# Fitting a helical minibinder to a DUF1877 protein

This site on a DUF1877 domain-containing protein from Actinomycetes posed a problem of mixed chemistry. Acidic side chains lay among tryptophans, tyrosines and stretches of loop backbone. Carboxylates are costly to strip of water unless they find polar partners, whereas aromatic rings tend to prefer being covered, so a binder had to accommodate both on a single surface.

The target sequence: MSAMHDYYRAPDRATATWRPDELRASAKPLPDAPLFDVVETKWIDPTGSLGELVAVIKGVPYSNDLVQTVTLYPPPEGALKTEDEWLALPEGSPYREGPEIEELSVSVRDALAEVDDARLPEVAQRWMNEDVSSFHDSDHVLDLVKEFVALARRAKESDQLLYCWWIPG

The starting minibinder, 85 residues long: SILKKLLKRFQRYEKNLKKLIKKKGSSDELEDLLRDIKFMIKLIKRILKGGSPDQVRKLIRKLRKFSHKAKKEFKGEGEDNIFKD

Here is the predicted structure of the unmutated complex.
């Protein structure tokens, strides 16, 4: 039931979207397939909850523009334009059910990668306060912030972007 | 607006579910449902403050999944029905 959001780094869009409908980003489908470097979350969506974290890091008010994304899967060329068309989608359509993959803007990677380690306890506390009802375990908020920051730093060092694989539940 | 009505509906779900948990005790399933409801409330509130069409599309996908699972897994009667109007 829970909306899952997995954040990972990849060298390009083809790699990031390798098998979007078969396996989670964290799964290794075959012995020789790459295992993504991933932070697994629930309820931490890119433009919402992660946007609150970016706002805290930057010291600015939250806005929906702080995390900009490009939807890579399902392919946007097949996306429907009206609510009536979306509501009429047949069961099993990838535009109705199943995962989505979004590419996060480089500015999001850089905001996370560049935050000073000394600030992380304060950032975690403020993020929890700004998004307080979403977190059920305050002990893990700092750990999650550290995981996002570390992932972004590894991505930046490798000249990679961040991606989000998510499924409604 | 439709979004404001949807917000009030999910706020009622949250209230009813909290009462159910207090009455019958908590479980992992009920706590996850409560967090799903809170997540939906936050998403709706953000969209009301100036959301994009893409955020609305993602809300619709999440609403469809929530409704399907809620009907299948969390049926109740009378006071135990958290989805009553």
């Amino acid at each position: 039931m829970s909306a899952m959001h997995d954040y990972y780094r990849a060298p390009d869009r083809a790699t990031a979207t390798w098998r979007p409908d078969e396996l989670r980003a964290s799964a290794k489908p075959l012995p020789d397939a790459p295992l993504f470097d991933v932070v697994e979350t629930k309820w931490i969506d890119p433009t919402g909850s992660l946007g609150e974290l970016v706002a805290v890091i930057k010291g600015v008010p939250y806005s929906n523009d702080l995390v900009q994304t490009v939807t890579l899967y399902p392919p946007p060329e097949g996306a429907l334009k009206t609510e009536d068309e979306w509501l009429a989608l047949p069961e099993g359509s990838p535009y109705r059910e199943g995962p989505e993959i979004e590419e996060l803007s480089v500015s999001v990677r850089d905001a996370l990668a560049e935050v000073d380690d000394a600030r992380l306890p304060e950032v975690a506390q403020r993020w929890m306060n700004e998004d307080v009802s979403s977190f059920h375990d305050s002990d893990h908020v700092l750990d999650l912030v550290k995981e996002f920051v570390a992932l972004a730093r590894r991505a930046k060092e490798s000249d990679q972007l961040l991606y989000c694989w998510w499924i409604p539940g | 607006s439709i979004l404001k009505k949807l917000l009030k509906r999910f706020q009622r779900y949250e209230k009813n579910l909290k009462k159910l948990i207090k009455k019958k005790g908590s479980s992992d399933e009920l706590e996850d449902l409560l967090r799903d409801i809170k997540f939906m409330i936050k998403l709706i509130k953000r969209i009301l403050k100036g959301g994009s069409p893409d955020q609305v599309r993602k809300l619709i996908r999440k609403l469809r999944k929530f409704s399907h699972k809620a009907k299948k897994e969390f049926k109740g009667e009378g006071e135990d029905n958290i989805f009553k109007d």

All structures and binding outcomes described here were computed, not measured. Each variant made one swap in the baseline, meaning the best design up to that point, and was compared with it.

## Helix 2 and the patch around target Trp43

F39S put a small hydroxyl side chain in place of binder Phe39, whose ring rested against target Trp43 and Asp45. Our model suggested that the swap severely hindered recognition of the target. The variant could not be placed reliably, so its contacts were unknown. The starting design may have depended on bulk here that serine could not supply, and Phe39 stayed.

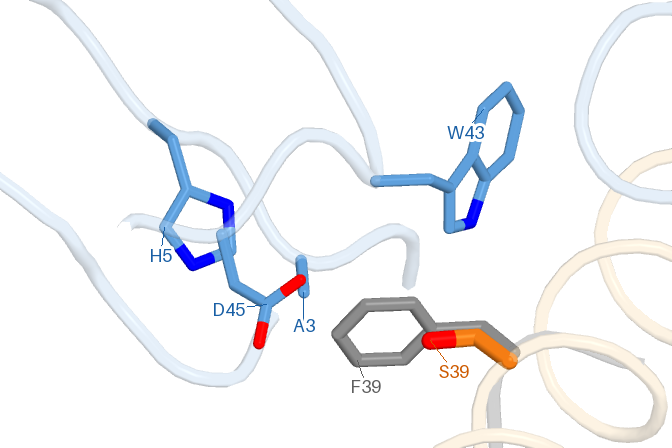
F39S is overlaid on the earlier pose, with the old side chain gray, the new one orange, and target Ala3, His5, Trp43 and Asp45 blue. Dashes in these pictures mark polar contacts in a single prediction; the text goes by what most predictions agree on, which may be fewer bonds.

R35E reversed the charge of binder Arg35, which lay against target Trp43 and His136 and hydrogen-bonded to the latter. When it was introduced, the predicted complex was about as tight as before. Glu35 still touched Trp43 but let go of His136, and some helix 3 contacts rearranged. Neither the positive charge nor the histidine contact seemed essential. The baseline was unchanged.

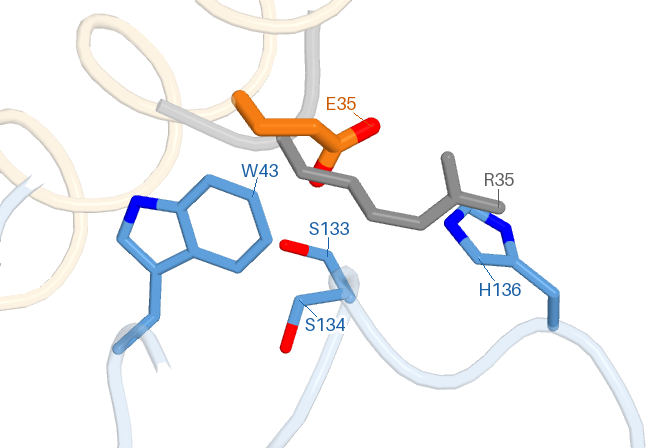
R35E is shown with target Trp43, Ser133, Ser134 and His136.

K42D reversed another charge. Binder Lys42 formed a salt bridge with target Asp131 and a hydrogen bond to its backbone. For the binder carrying K42D, the computed association was disfavored relative to the baseline. Asp42 touched target Val132 but sat close to Asp131, probably turning an attraction into a repulsion. The lysine was kept.

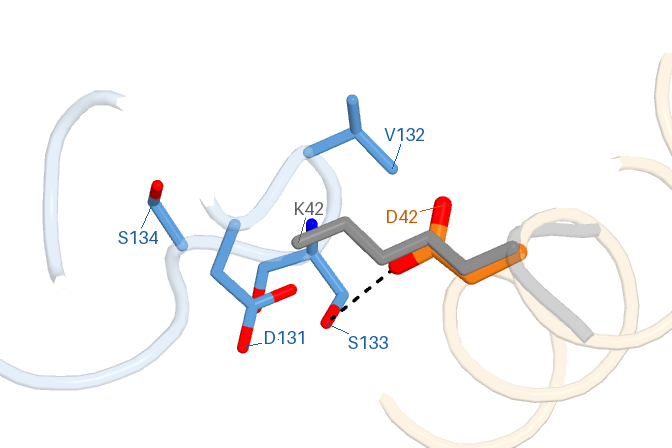
K42D appears beside target Asp131, Val132, Ser133 and Ser134.

## The start of helix 3 and the flank of helix 2

K58L removed the charge of binder Lys58, which paired with target Glu102 while leaning on Trp166. With leucine in place, the target was predicted to be engaged far worse than by the baseline, and the swap was dropped. No dependable binding arrangement emerged. Leucine offers hydrocarbon surface but no amine, so the missing salt bridge was a plausible cause.

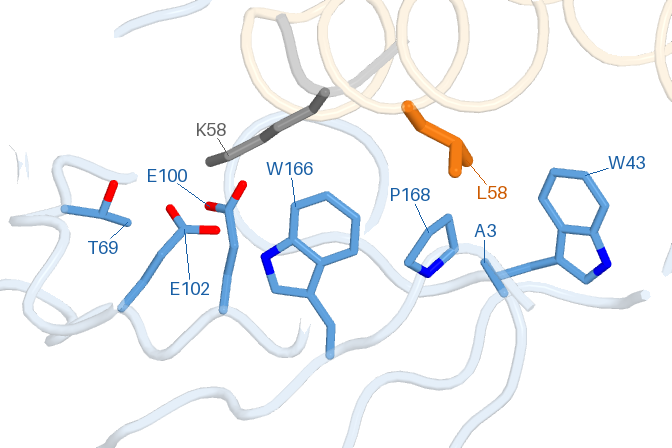
K58L is drawn with target residues including Thr69, Glu100, Glu102 and Trp166.

Q55L exchanged the amide of binder Gln55, hydrogen-bonded to target Thr47, for a nonpolar branch. In our model this greatly hindered recognition, and Gln55 was retained. The variant's position on the target was too uncertain to read contacts from, but leucine's inability to form side-chain hydrogen bonds may have been responsible.

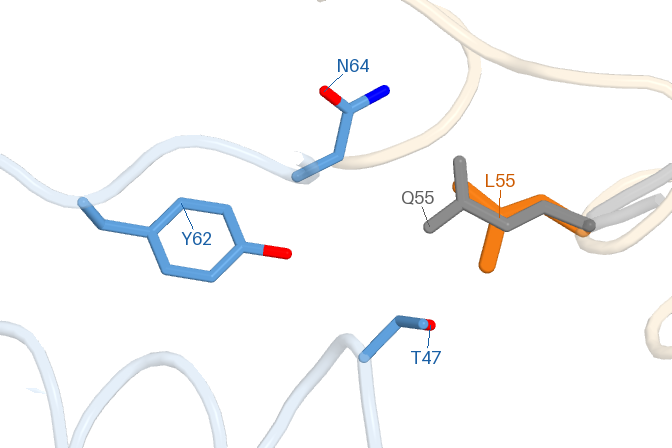
Q55L is overlaid on the earlier pose near target Thr47, Tyr62 and Asn64.

K58Y offered an aromatic ring in place of binder Lys58, the partner of target Glu102 and Trp166. When this swap was introduced, the modelled complex was much weaker. Tyr58 packed against target Asp45 and Trp166, but the salt bridge was gone and binder Lys62 lost its own contact with Trp166. Together with the leucine variant, this suggested that packing could not replace the charge. Lys58 stayed.

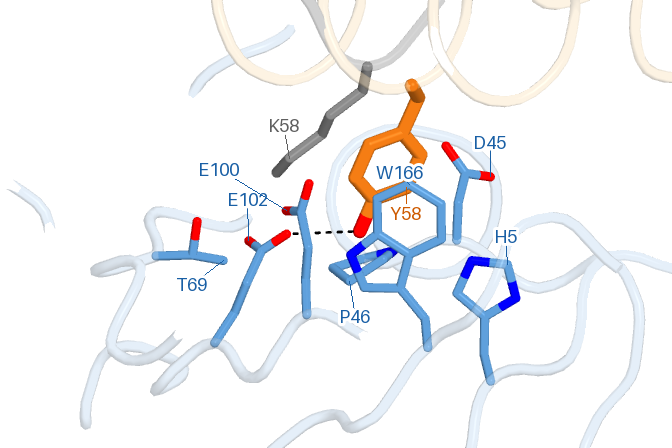
K58Y is shown among target residues including Asp45, Glu102 and Trp166.

K38E placed an acid on helix 2, where binder Lys38 rested on target Ser133. For this variant, association was predicted to be less favorable than for the baseline, so it was set aside. Glu38 only grazed Ser133, and binder Lys62 traded target Trp166 for the backbone of Pro168. Extra negative charge may also have suited this acidic site poorly.

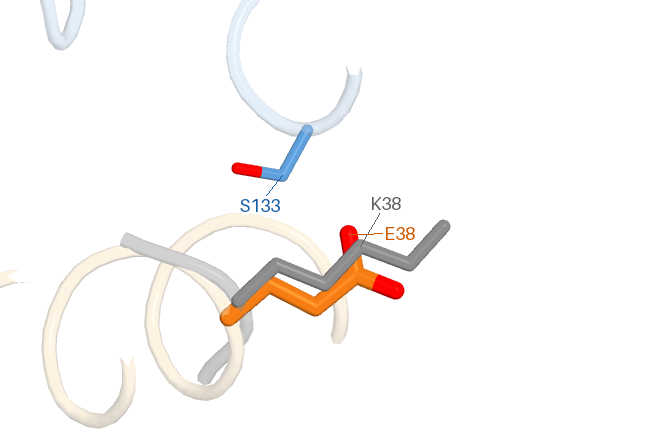
K38E appears next to target Ser133.

## The far end of helix 3 and neighboring helix 1

R64Y replaced binder Arg64, which hydrogen-bonded to the backbone of target Trp86 and Leu87 and lay against Leu87 and the similarly charged Arg96. With tyrosine in place, predicted engagement of the target was better, and this variant became the baseline.

Tyr64 settled against target Glu83 and Trp86, and the whole binder shifted. Its Arg9 now paired with target Glu83, while its Gln55 and Lys58 hydrogen-bonded to the target's Asn64 backbone and Thr69, respectively. Binder Asp54 moved clear of target Glu102, although binder Gly50 lost a hydrogen bond. The gain probably combined aromatic packing with relief of like-charge repulsion.

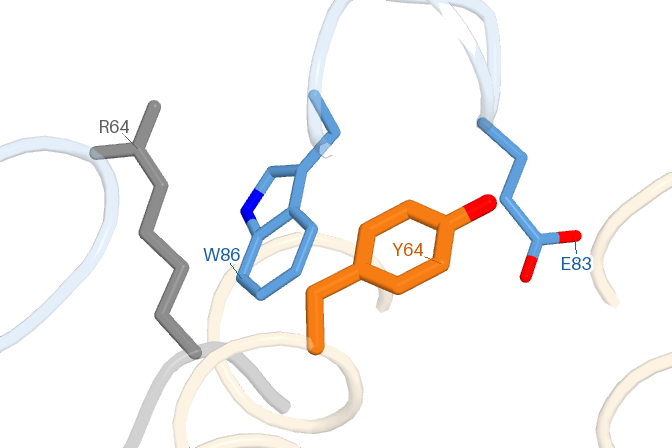
R64Y is shown with target Glu83 and Trp86, the old binder overlaid on the new pose.

K65Q shortened and neutralized binder Lys65. In the shifted pose, this lysine ran along the target loop from Tyr95 to Glu97, hydrogen-bonded to the backbone of Pro94 and Gly98, touched Trp166 and formed a salt bridge with Glu100. Our model suggested that the swap hindered recognition. Gln65 merely rested on target Trp86 and Arg96, implying that the loop favored lysine's reach and charge. Lys65 was kept.

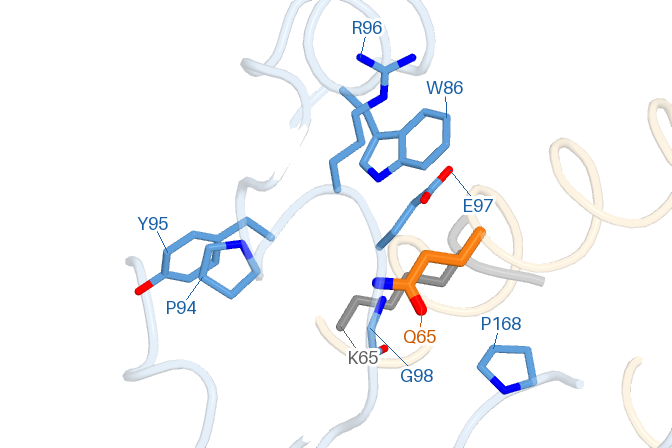
K65Q is drawn with target Trp86, Pro168 and the loop from Pro94 to Gly98.

K72Q made the same chemical change at binder Lys72, which paired with target Glu91. When it was introduced, the computed complex was essentially no different in strength. Gln72 found no lasting partner. The lost salt bridge was apparently worth little, as is common when water competes for both charges. The baseline stood.

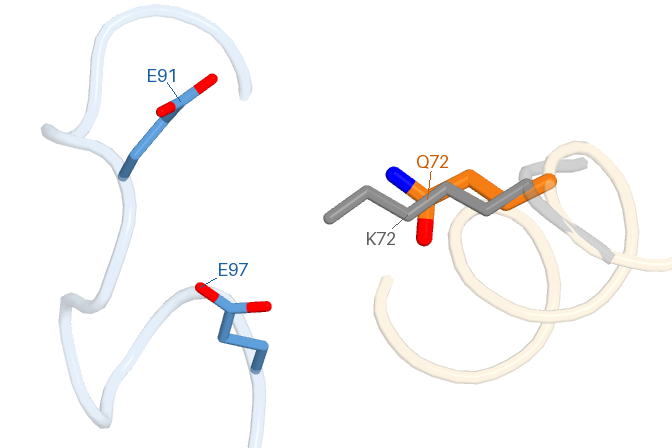
K72Q appears with target Glu91 and Glu97.

E73M put a hydrophobic chain in place of binder Glu73, which touched target Met1. For the binder carrying it, the modelled association was disfavored, and the swap was not kept. Met73 made no stable contact with the target, and the pose moved. Binder Arg9, Gln55 and Lys58 lost the bonds gained with R64Y, and Asp54 again approached target Glu102. That rearrangement may account for the loss, though the contacts did not reveal why methionine provoked it.

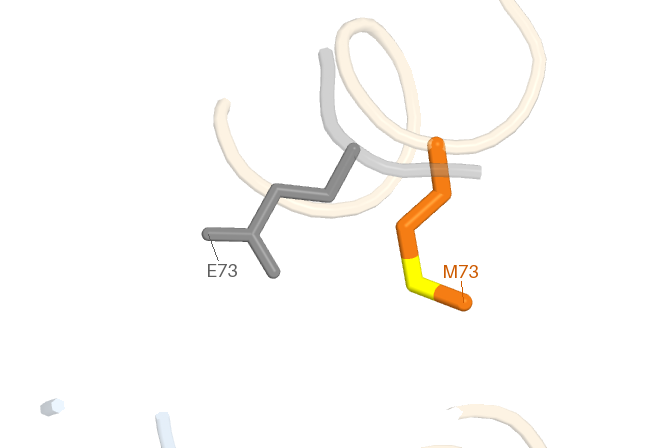
E73M is shown with the old binder overlaid on the new pose and no target residue near enough to draw.

I2E added an acid at the start of helix 1, where binder Ile2 only brushed target Lys81. With glutamate in place, the target was predicted to be engaged better, and the variant, now carrying I2E/R64Y, became the baseline.

Glu2 sat near the like charge of target Glu83, so its own contacts did not explain the gain. Elsewhere, binder Lys58 and Lys65 added hydrogen bonds to the backbone of target Thr69 and Pro99, respectively, and binder His68 bonded to target Arg96. Glutamate often stabilizes the amino end of a helix, so the benefit may have been indirect.

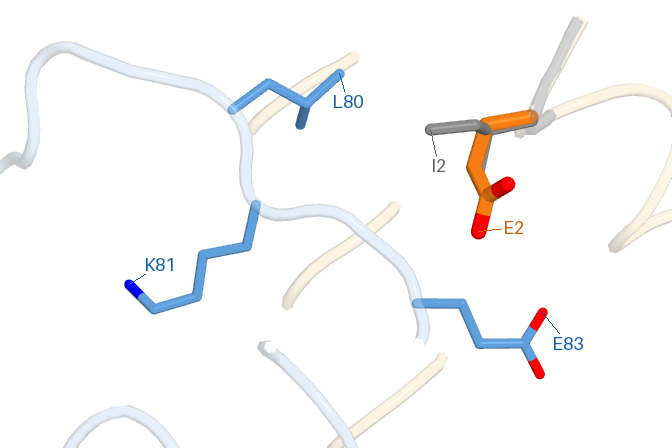
I2E is drawn beside target Leu80, Lys81 and Glu83.

## Around target Trp43, Trp166 and Met1

R35K kept the positive charge of binder Arg35, which now rested only on target Trp43. Our model suggested that recognition was largely unaffected. Lys35 touched both Trp43 and target Phe135, with no evident benefit, so the baseline kept arginine. As with R35E, a chain long enough to reach Trp43 seemed sufficient, whatever its charge.

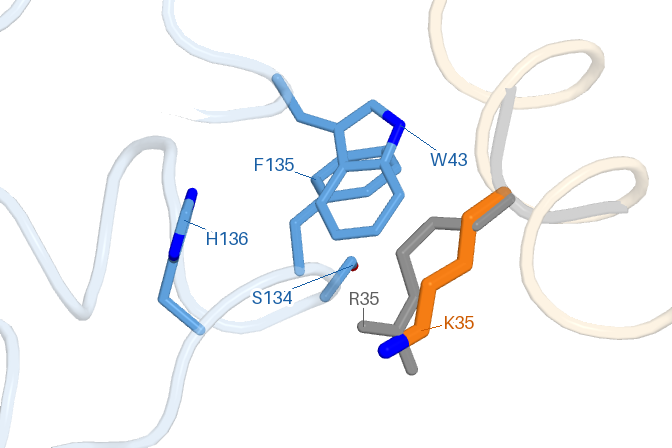
R35K is shown with target Trp43, Ser134, Phe135 and His136.

K62R enlarged the charged tip of binder Lys62, which lay against target Glu100 and Trp166 and paired with Glu102. When arginine was introduced, the predicted complex was about equally tight. Arg62 kept those contacts and added a salt bridge to Glu100, but binder Lys58 lost its hydrogen bonds to target Thr69. Gains and losses may have cancelled, and the swap was not carried forward.

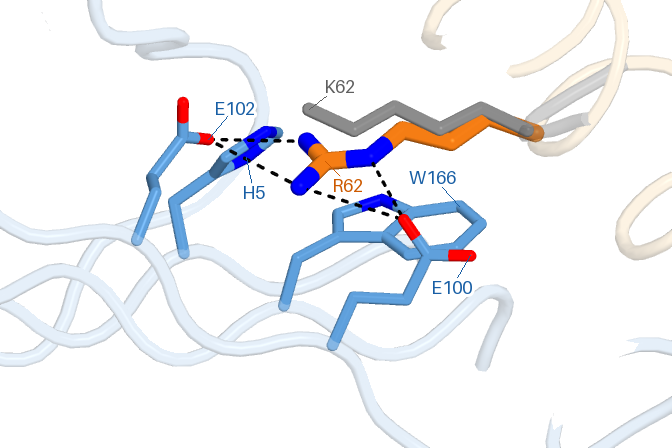
K62R appears among target His5, Glu100, Glu102 and Trp166.

F39T put a small branched side chain in place of binder Phe39, which by then covered target His5, Trp43 and Asp45. For this variant, the computed association was on par with the baseline, which was retained. Thr39 only skimmed the target, but binder Asp32, Leu43 and Arg46 gained contacts with target Trp43, Thr47 and Gly48, respectively, perhaps compensating. The contrast with F39S could reflect threonine's extra methyl group or the changed baseline; these variants could not separate the two.

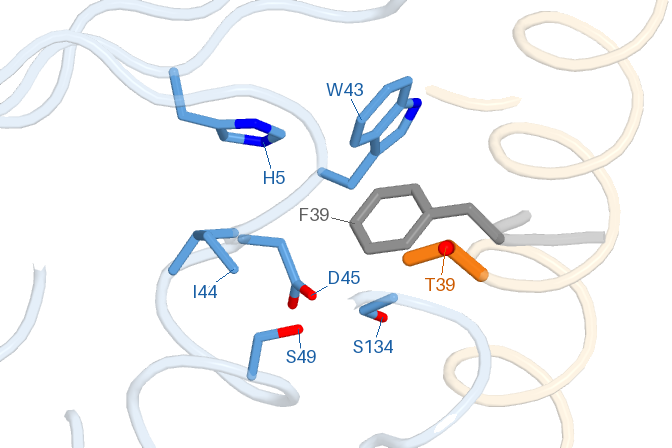
F39T is drawn with target residues including His5, Trp43, Asp45 and Ser134.

E73D shortened binder Glu73, which in this baseline made only glancing contact with target Met1. With aspartate in place, the target was predicted to be engaged about as well as before, and Glu73 stayed. Asp73 touched Met1 just as lightly. Set beside E73M, this hinted that acidic or polar character mattered more here than length.

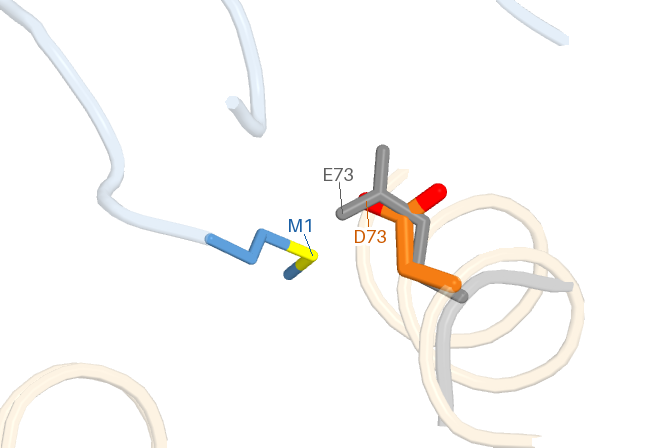
E73D is shown near target Met1.

## The interface as a whole

The best design overall carried I2E/R64Y. It was predicted to bind far better than the starting minibinder, and its interface was modelled with confidence.

Its sequence: SELKKLLKRFQRYEKNLKKLIKKKGSSDELEDLLRDIKFMIKLIKRILKGGSPDQVRKLIRKLYKFSHKAKKEFKGEGEDNIFKD

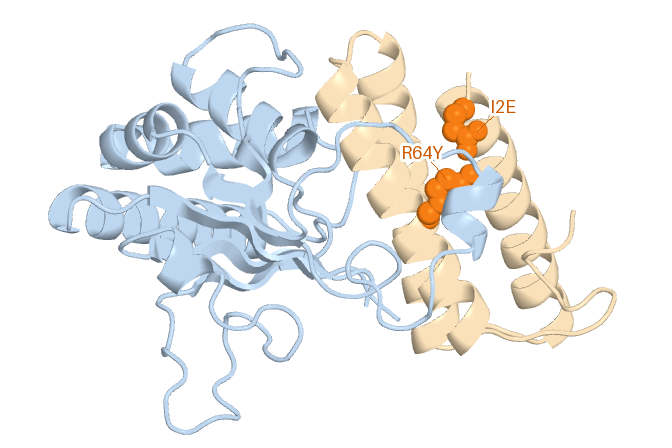
The whole complex is shown with the target pale blue, the binder pale orange, and the side chains changed by I2E/R64Y as orange spheres.

The predictions favored a binder whose helix 3 brought long, positive side chains to the target's acids: Lys58 for target Glu102, and Lys65 for target Glu100 and the adjoining loop backbone. Binder Arg61 and Lys62 served the same patch, although the former was never swapped and the latter could equally be arginine. The models also preferred a hydrogen-bonding glutamine at binder position 55, tyrosine at 64 against target Trp86 and, for less clear reasons, glutamate at 2.

On binder helix 2, they favored lysine at 42, opposite target Asp131, and at 38. Position 35 accepted either charge, and position 39 accepted phenylalanine or, in the later baseline, threonine. The binder changes to avoid, according to the predictions, were acids at 38 and 42, loss of charge at 58 and 65, hydrophobic replacements at 55 and 73, and serine at 39, at least in the starting design.